Mutating a nanobody against a Nostoc endonuclease

Target, an endonuclease I family protein from Nostoc: MNTEHVWPQSKGAQKGNAKSDLHHLFPAREDINTERGNKPFDDIADTSTKKWYRNDTVQSTIPTSAIDEFSESASSKFEPREKVKGDIARAIFYFYTIYRDQAKKVEENYFQNQRQTLCKWNQQDLPDITEIERSHAIAQFQGNENPFVLDVTLAERAYCNS

Starting nanobody (both chains numbered sequentially): QVQLQESGGGLVQAGGSLRLSCAASGRTFSLAAMGWFRQAPGKEREFVATVLLDDNSPVYADFVKGRFTLSRDNAKNMVYLQMNSLKPEDTAVYYCGALDLTASGGGPHATLYWGQGTQVTVSS

A model of the two together, with the target as the first chain:
């Protein structure tokens, strides 16, 4: 199976609507999903990266080209490839907003420790038409949009200006 | 491409039962979810029941209230809706829907597939 819970099941997405909410379910390679596990998202210095993932490959050495196309893993952090950073940020803001009580009950600081990084990614990588169309397609299935995709100001107002 | 074919609709008395079937064919390996939806005349399409294909955990609309059960047969790429205790307000065209979650080189996106629908009519 190629579906990743962007908010990890072990961090509060194990039960109820949170488990099946399509807005935080992304396609991923099985080995990347396993390697990410429940690691928080962050930017990782190239010298700290232990594994580099791209397409169907993995390597332990710094790539010589196309570095923005690699996802990166360190011992306690995961950095997705550049083009999906905004998508991931908005999925995490969505999950935390809708399922706050479940998330906080498991680990109060899981979101807060990532918040500034996610705010940066959201600002740097605004939603494009593909992400907006994804939100619309999912809304037809489950009845709601991801408001952080549709309103580019929402994350700043809710989480980033404090 | 994914094709969806519904069957099992028809006319039934209030309090009766029907079982809808949906067969998925084509490039189904990347489907993330399937479900049942309905549209009554003059109304917008609304979801009835959906399921993630990798964990088999159905979600139901509130109006279902335990009357409908979604089930799957993965070997045949089939999704079913068992509808019990039918009411006249359940009268609608019922659609099978499928959601393909993919990642292109640019990022995650979704493609939505629909069947042609099967009429369910519940008489009082």
């Amino acid at each position: 199976m190629n579906t990743e819970h962007v908010w990890p099941q072990s961090k509060g997405a194990q039960k109820g609507n949170a488990k099946s909410d399509l807005h935080h379910l992304f396609p991923a390679r099985e080995d990347i999903n396993t390697e990410r596990g429940n690691k928080p998202f962050d930017d990782i210095a190239d010298t700290s990266t232990k594994k580099w993932y791209r397409n169907d490959t993995v390597q332990s050495t710094i790539p010589t080209s196309a570095i923005d196309e690699f996802s990166e893993s360190a011992s306690s952090k995961f950095e997705p490839r550049e083009k999906v950073k905004g998508d991931i940020a908005r999925a995490i803001f969505y999950f935390y907003t809708i399922y706050r009580d479940q998330a906080k009950k498991v680990e109060e600081n899981y979101f807060q420790n990532q918040r500034q990084t996610l705010c940066k990614w959201n600002q740097q990588d605004l939603p494009d038409i593909t992400e907006i169309e994804r939100s619309h397609a999912i809304a037809q299935f489950q009845g709601n949009e991801n408001p952080f995709v549709l309103d580019v100001t929402l994350a700043e107002r809710a989480y980033c200006n404090s | 491409q994914v094709q969806l074919q519904e069957s099992g609709g028809g006319l039934v008395q209030a309090g009766g039962s029907l079982r809808l079937s949906c067969a998925a064919s084509g490039r189904t390996f990347s489907l993330a979810a399937m479900g049942w939806f309905r549209q009554a005349p003059g109304k917008e399409r609304e979801f009835v029941a959906t399921v993630l294909l990798d964990d088999n955990s159905p979600v139901y609309a509130d109006f279902v209230k335990g009357r409908f059960t979604l089930s799957r047969d993965n070997a045949k790429n089939m999704v079913y809706l068992q509808m019990n205790s039918l009411k006249p307000e359940d009268t609608a065209v019922y659609y099978c829907g499928a959601l393909d979650l993919t990642a292109s080189g640019g990022g995650p996106h979704a493609t939505l597939y629909w069947g042609q629908g099967t009429q369910v009519t519940v008489s009082s």

Nothing was measured in a laboratory; both the structures and the effects of mutations were computed.

1. The first mutant combined A33W, M34Y and L52I. In the starting binder, Ala33 rested against target Phe141, Met34 grazed that ring, and Leu52 met target Ser20, Leu22 and Leu25. The set was predicted to be a large setback, so the starting design remained the template, the best design so far. Trp33 reached target Leu22, but Ile52 lost Leu25, binder Leu99 lost Leu22, and binder Asp55 lost its salt bridge to target Lys19. The added bulk may have displaced these neighbors.

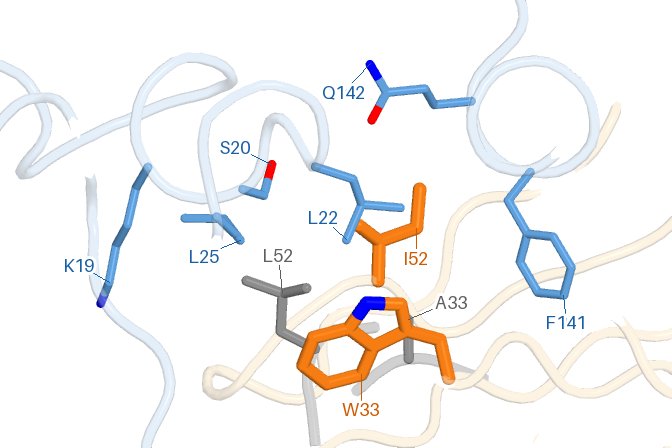
L52I and A33W, with old side chains gray, new ones orange, and target residues including Lys19, Leu22, Leu25 and Phe141 blue. Each close-up shows one of several predicted models, with close polar atoms joined by dashes; the text counts only contacts that most of the models share.

2. D54G, G97N and L101A changed residues with only glancing contacts: Asp54 with target Thr3, Gly97 with Phe141, and Leu101 with Leu22, Leu25, Pro27 and Arg134. Carrying them, the binder formed a far weaker predicted interaction than the template. It could not be placed reliably on the target, so no new contacts were available to explain the loss.

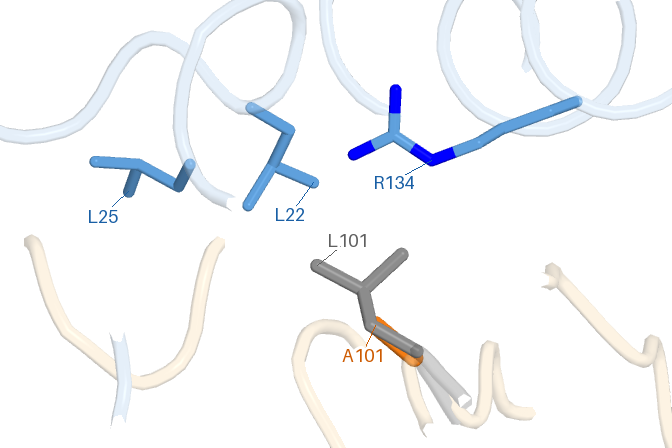
L101A beside target Leu22, Leu25 and Arg134.

3. S57D replaced a CDR2 serine that made no consistent contact with the target. On this prediction, the mutation would make binding essentially no different, and it was not kept. Asp57 also stayed clear of the target, which probably explains why its charge mattered so little.

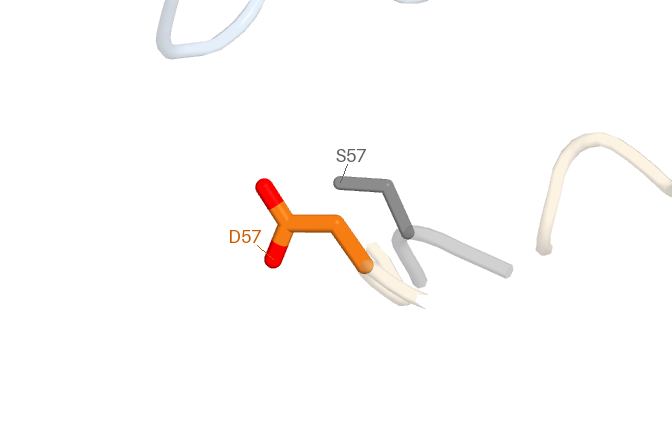
S57D, with no target residue near enough to draw.

4. G35L, L101M and A110D came next. Binder Gly35 had skimmed target Phe141, Leu101 had lain loosely by Leu22, Leu25, Pro27 and Arg134, and Ala110 had sat against Arg134. In this mutant, predicted target binding was greatly diminished. No dependable complex emerged, so the cause stayed unclear. An aspartate near an arginine might suggest a salt bridge, but proximity alone does not ensure the necessary geometry.

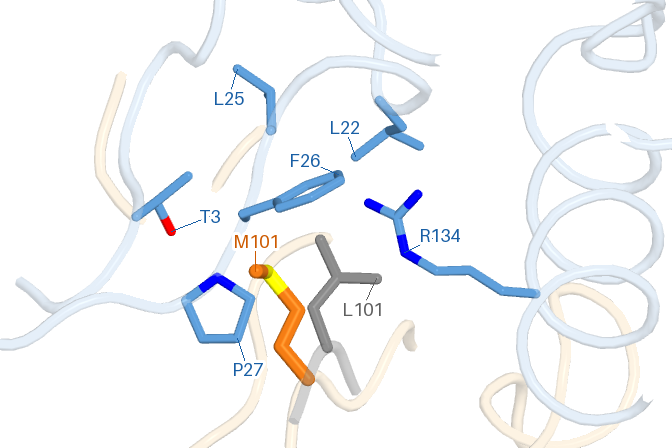
L101M, laid onto the template's pose, among target Leu22, Leu25, Phe26, Pro27 and Arg134.

5. A33L alone enlarged the CDR1 alanine that touched target Phe141. In modelled binding, it made the binder far inferior to the template. Yet Leu33 kept Phe141 and added target Leu22, while binder Asp54 gained a hydrogen bond to the backbone of target Thr3. These gains did not explain the result. Taken with the earlier tryptophan mutant, it suggested that position 33 has room only for a small side chain.

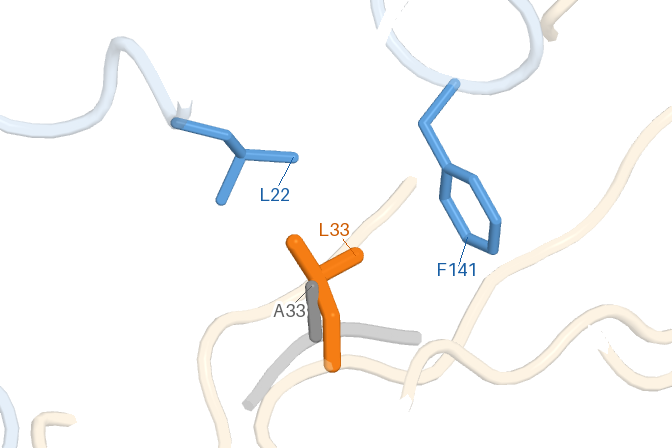
A33L beside target Leu22 and Phe141.

6. V59L, L99F and P108G were made together. Binder Val59 had brushed target Asn17 and Ser20, Leu99 had contacted Leu22, Ala137 and Phe141, and Pro108 had lain against Phe26, Val84 and Asp87. Under these mutations, the interface was expected to become much weaker. Leu59 engaged target Asn17, Phe99 added Ile138, and binder Leu101 settled against Phe26 and Pro27, but Gly108 lost the proline's partners. Vacating that largely hydrophobic patch and loosening CDR3 may have outweighed the gains, although Phe99 could also have fitted poorly.

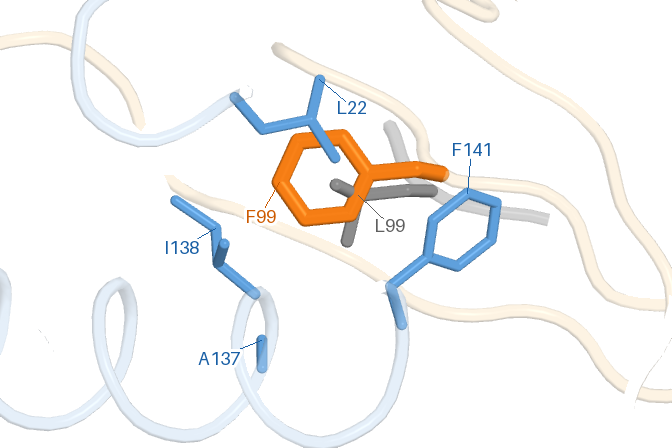
L99F among target Leu22, Ala137, Ile138 and Phe141.

7. G106W replaced a CDR3 glycine in faint contact with target Lys83. The mutation was likely a setback, according to the prediction. Trp106 found no lasting partner, though binder Pro108 gained contact with target Arg134. The loop may have given up glycine's backbone freedom without finding anywhere to bury the ring.

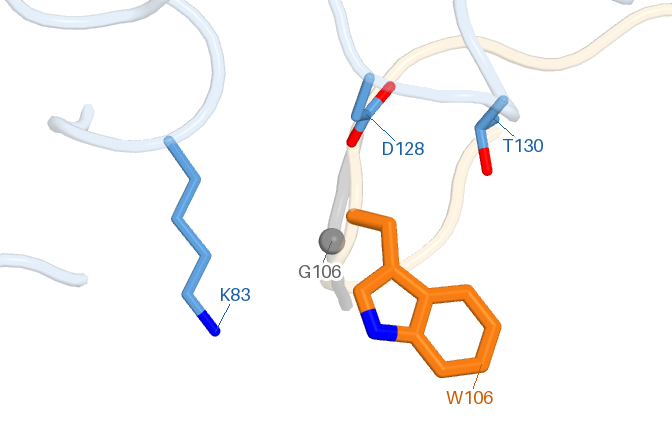
G106W near target Lys83, Asp128 and Thr130.

8. A33W, D54M and L112F altered the alanine against target Phe141, the aspartate grazing Thr3, and the leucine covering Ala137, Gln140 and Phe141. With these, the binder's computed interaction was far weaker than the template's, and its position on the target was uncertain. Crowding around target Phe141 was a plausible cause, consistent with the other enlargements of binder Ala33, but no single mutation could be blamed.

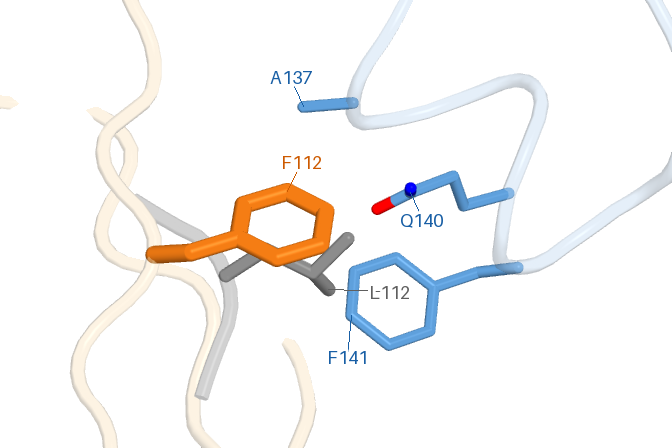
L112F beside target Ala137, Gln140 and Phe141.

9. S57D was combined with D100S and H109Y. Binder Ser57 and Asp100 had no regular target partners, while His109 leaned on target Thr130. On this prediction, the mutations would make binding stronger, and the mutant became the template. Tyr109 still met Thr130, and Asp57 and Ser100 remained unengaged, so the contacts did not account for the gain. Since S57D alone had been neutral, the CDR3 changes were the likelier contributors, perhaps by altering the loop's shape or charge.

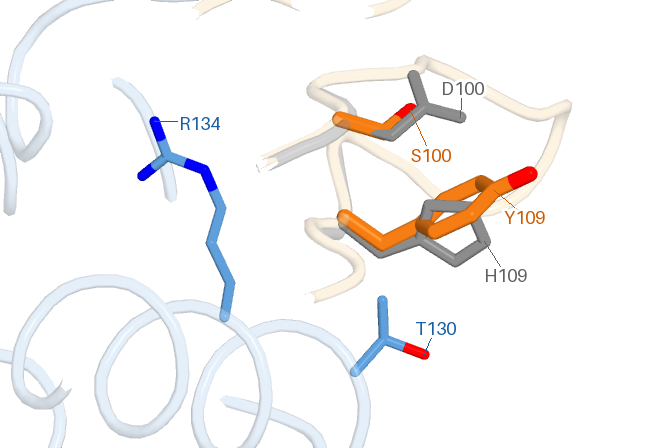
H109Y and D100S with target Thr130 and Arg134.

10. T50N, L99M and A110G changed the threonine against target Phe141, the leucine among Leu22, Ala137 and Phe141, and the alanine against Arg134. Predicted target binding was roughly preserved in this mutant, and the template stayed. Asn50 kept Phe141 and Met99 added target Ile138, whereas Gly110 only skimmed Arg134 and Ala137, and binder Leu52 lost Leu22. Small gains and losses may have cancelled.

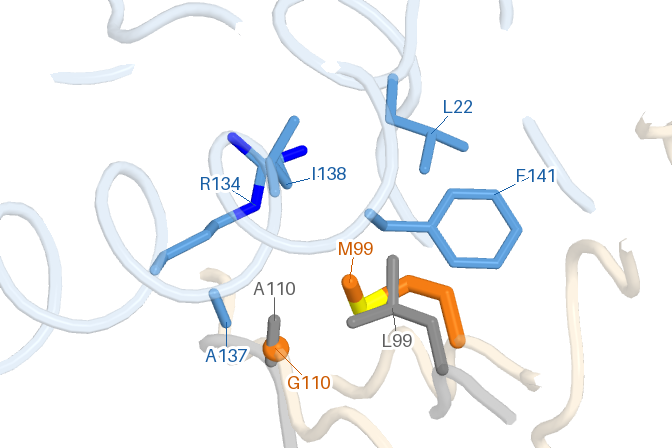
L99M and A110G with target Leu22, Arg134, Ala137, Ile138 and Phe141.

11. L52Q, L99F and G105L followed. Binder Leu52 had covered target Ser20, Leu22 and Leu25, Leu99 had met Leu22, Ala137 and Phe141, and Gly105 had made a backbone hydrogen bond to Arg81. In terms of predicted binding, the set left the binder far inferior to the template. Leu105 kept the hydrogen bond and Phe99 added target Ile138, but Gln52 lost Leu22. Binder Leu101 and Pro108 gained target Pro27, and Pro108 lost Val84. A polar amide on a hydrophobic surface, or bulk that shifted CDR3, could have been responsible.

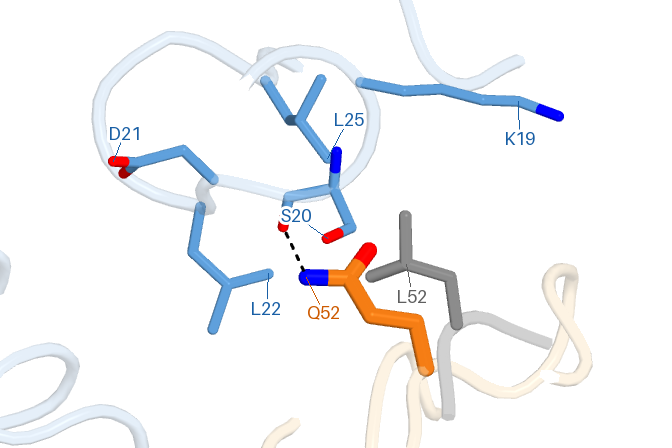
L52Q near target Lys19, Ser20, Leu22 and Leu25.

12. L99I alone swapped the leucine touching target Leu22, Ala137 and Phe141 for its isomer. Under this mutation, the modelled interface became stronger, and Ile99 entered the template. It kept those partners and added target Ile138, although binder Leu52 lost Leu22. Methionine and phenylalanine had also reached Ile138, in combinations that brought no improvement, so that contact was no guarantee. Isoleucine's compact, beta-branched shape probably fitted this hydrophobic surface better than leucine's.

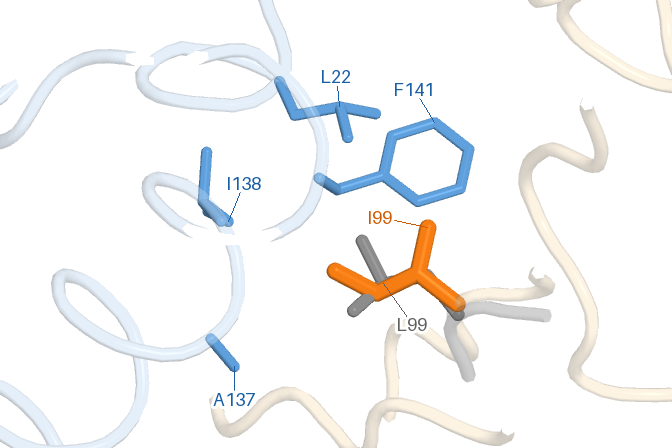
L99I among target Leu22, Ala137, Ile138 and Phe141.

13. N56G, G107K and P108F were introduced together. Binder Asn56 had lacked a stable contact, Gly107 had grazed target Arg81 and Val84, and Pro108 had rested on Phe26, Val84 and Asp87. The set was predicted to be an improvement and was carried forward. Lys107 formed a salt bridge with target Asp128 and lay along Thr130, Phe108 kept the proline's partners and added Pro27, and Gly56 brushed Lys19. Binder Asp55 gained a backbone hydrogen bond to Lys19, Gly105 switched its own from Arg81 to Lys83, and Ile99 lost Ala137. Charge pairing and broader hydrophobic cover plausibly both helped, but neither was tested alone.

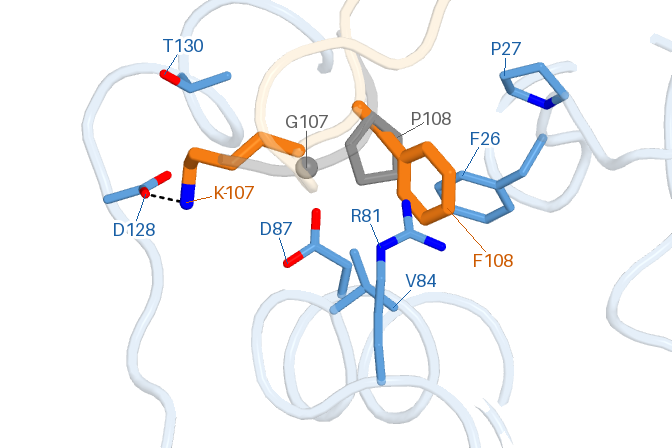
P108F and G107K with target Phe26, Pro27, Val84, Asp87, Asp128 and Thr130.

14. K107R replaced the lysine that paired with target Asp128 and touched Thr130. Carrying it, the binder formed a predicted interaction that about matched the template's, and lysine was retained. Arg107 made the same contacts, suggesting that either long, positively charged side chain could serve.

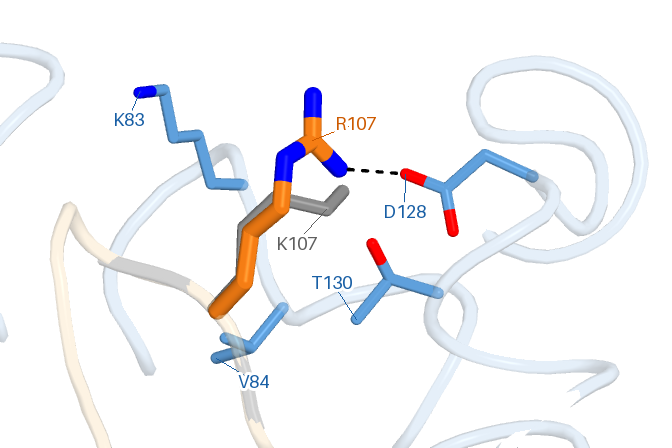
K107R near target Lys83, Val84, Asp128 and Thr130.

15. G35R, F108L and A110L changed the glycine skimming target Phe141, the ring covering Phe26, Pro27, Val84 and Asp87, and the alanine against Arg134. On this prediction, they would make binding much weaker. Leu108 kept the ring's partners, Leu110 traded Arg134 for target Leu22 and Ile138, and Arg35 met Phe141 and hydrogen-bonded to the Ser20 backbone. CDR2 gained contacts with target Thr3, Gln9 and Gly16, but binder Ala33 and Thr50 lost Phe141, and Leu52 lost Ser20. Bulk at 35 and 110 may have pushed the binder out of its close fit.

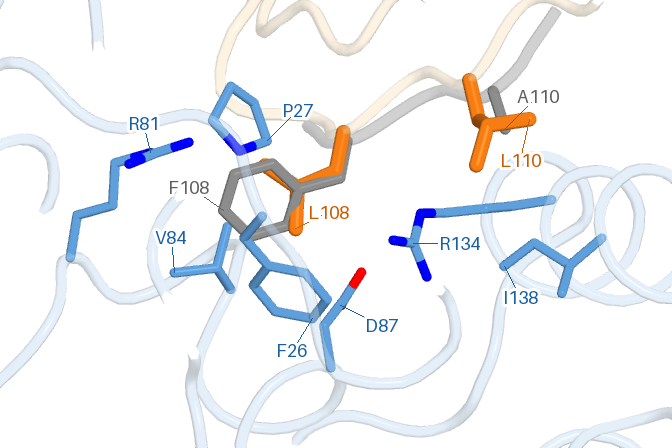
F108L and A110L with target Phe26, Pro27, Val84, Asp87, Arg134 and Ile138.

16. L52F, D55L and G106L replaced the leucine against target Ser20 and Leu25, and the aspartate and glycine that made backbone hydrogen bonds to Lys19 and Arg81, respectively. Predicted target binding was diminished in this mutant. Phe52 added target Leu22, Leu106 met Glu69 and Lys83, and binder Ala110 reached Ile138. However, Leu55 had no regular partner, and the hydrogen bonds from binder positions 55, 105 and 106 disappeared. The extra nonpolar contact apparently did not repay their loss.

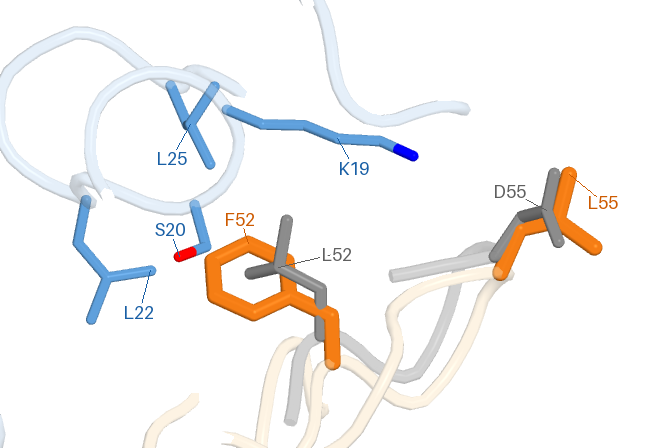
L52F and D55L beside target Lys19, Ser20, Leu22 and Leu25.

The best design was mutant 13, carrying N56G, S57D, L99I, D100S, G107K, P108F and H109Y. Its interface was modelled with confidence, and it was predicted to bind far better than the starting nanobody.

Final sequence: QVQLQESGGGLVQAGGSLRLSCAASGRTFSLAAMGWFRQAPGKEREFVATVLLDDGDPVYADFVKGRFTLSRDNAKNMVYLQMNSLKPEDTAVYYCGAISLTASGGKFYATLYWGQGTQVTVSS

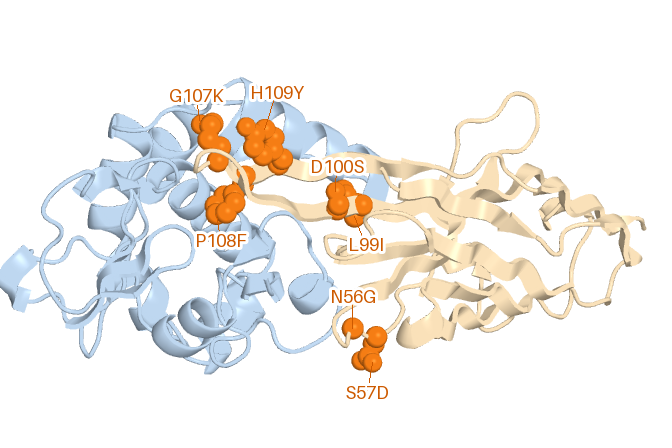
The final complex, with the target pale blue, the binder pale orange, and side chains that differ from the start as orange spheres.

The predictions favored a close fit around target Phe141, supplied by binder Ala33, Phe37, Thr50, Ile99 and Leu112. Position 33 did best small, and position 99 did best as isoleucine, which also reached target Leu22 and Ile138. Nearby, binder Leu52 and Leu101 covered target Leu25, and Asp55 hydrogen-bonded to Lys19. Along CDR3, the favored arrangement had a large hydrophobic residue at 108 over target Phe26, Pro27 and Val84, lysine or arginine at 107 facing Asp128, tyrosine at 109 against Thr130, and alanine at 110 against Arg134. Binder Gly105 and Gly106 supplied backbone hydrogen bonds to target Lys83 and Arg81.

The clearest changes to avoid, each tested alone, were added bulk at binder positions 33 and 106. Combined mutants also argued, less directly, against large residues at 35 and 110, phenylalanine at 99, glycine at 108, and replacement of Leu52 or Leu101. Extra contacts often accompanied a worse prediction, so the favored route was to extend CDR3's hydrophobic cover and charge pairing while leaving the fit around target Phe141 intact.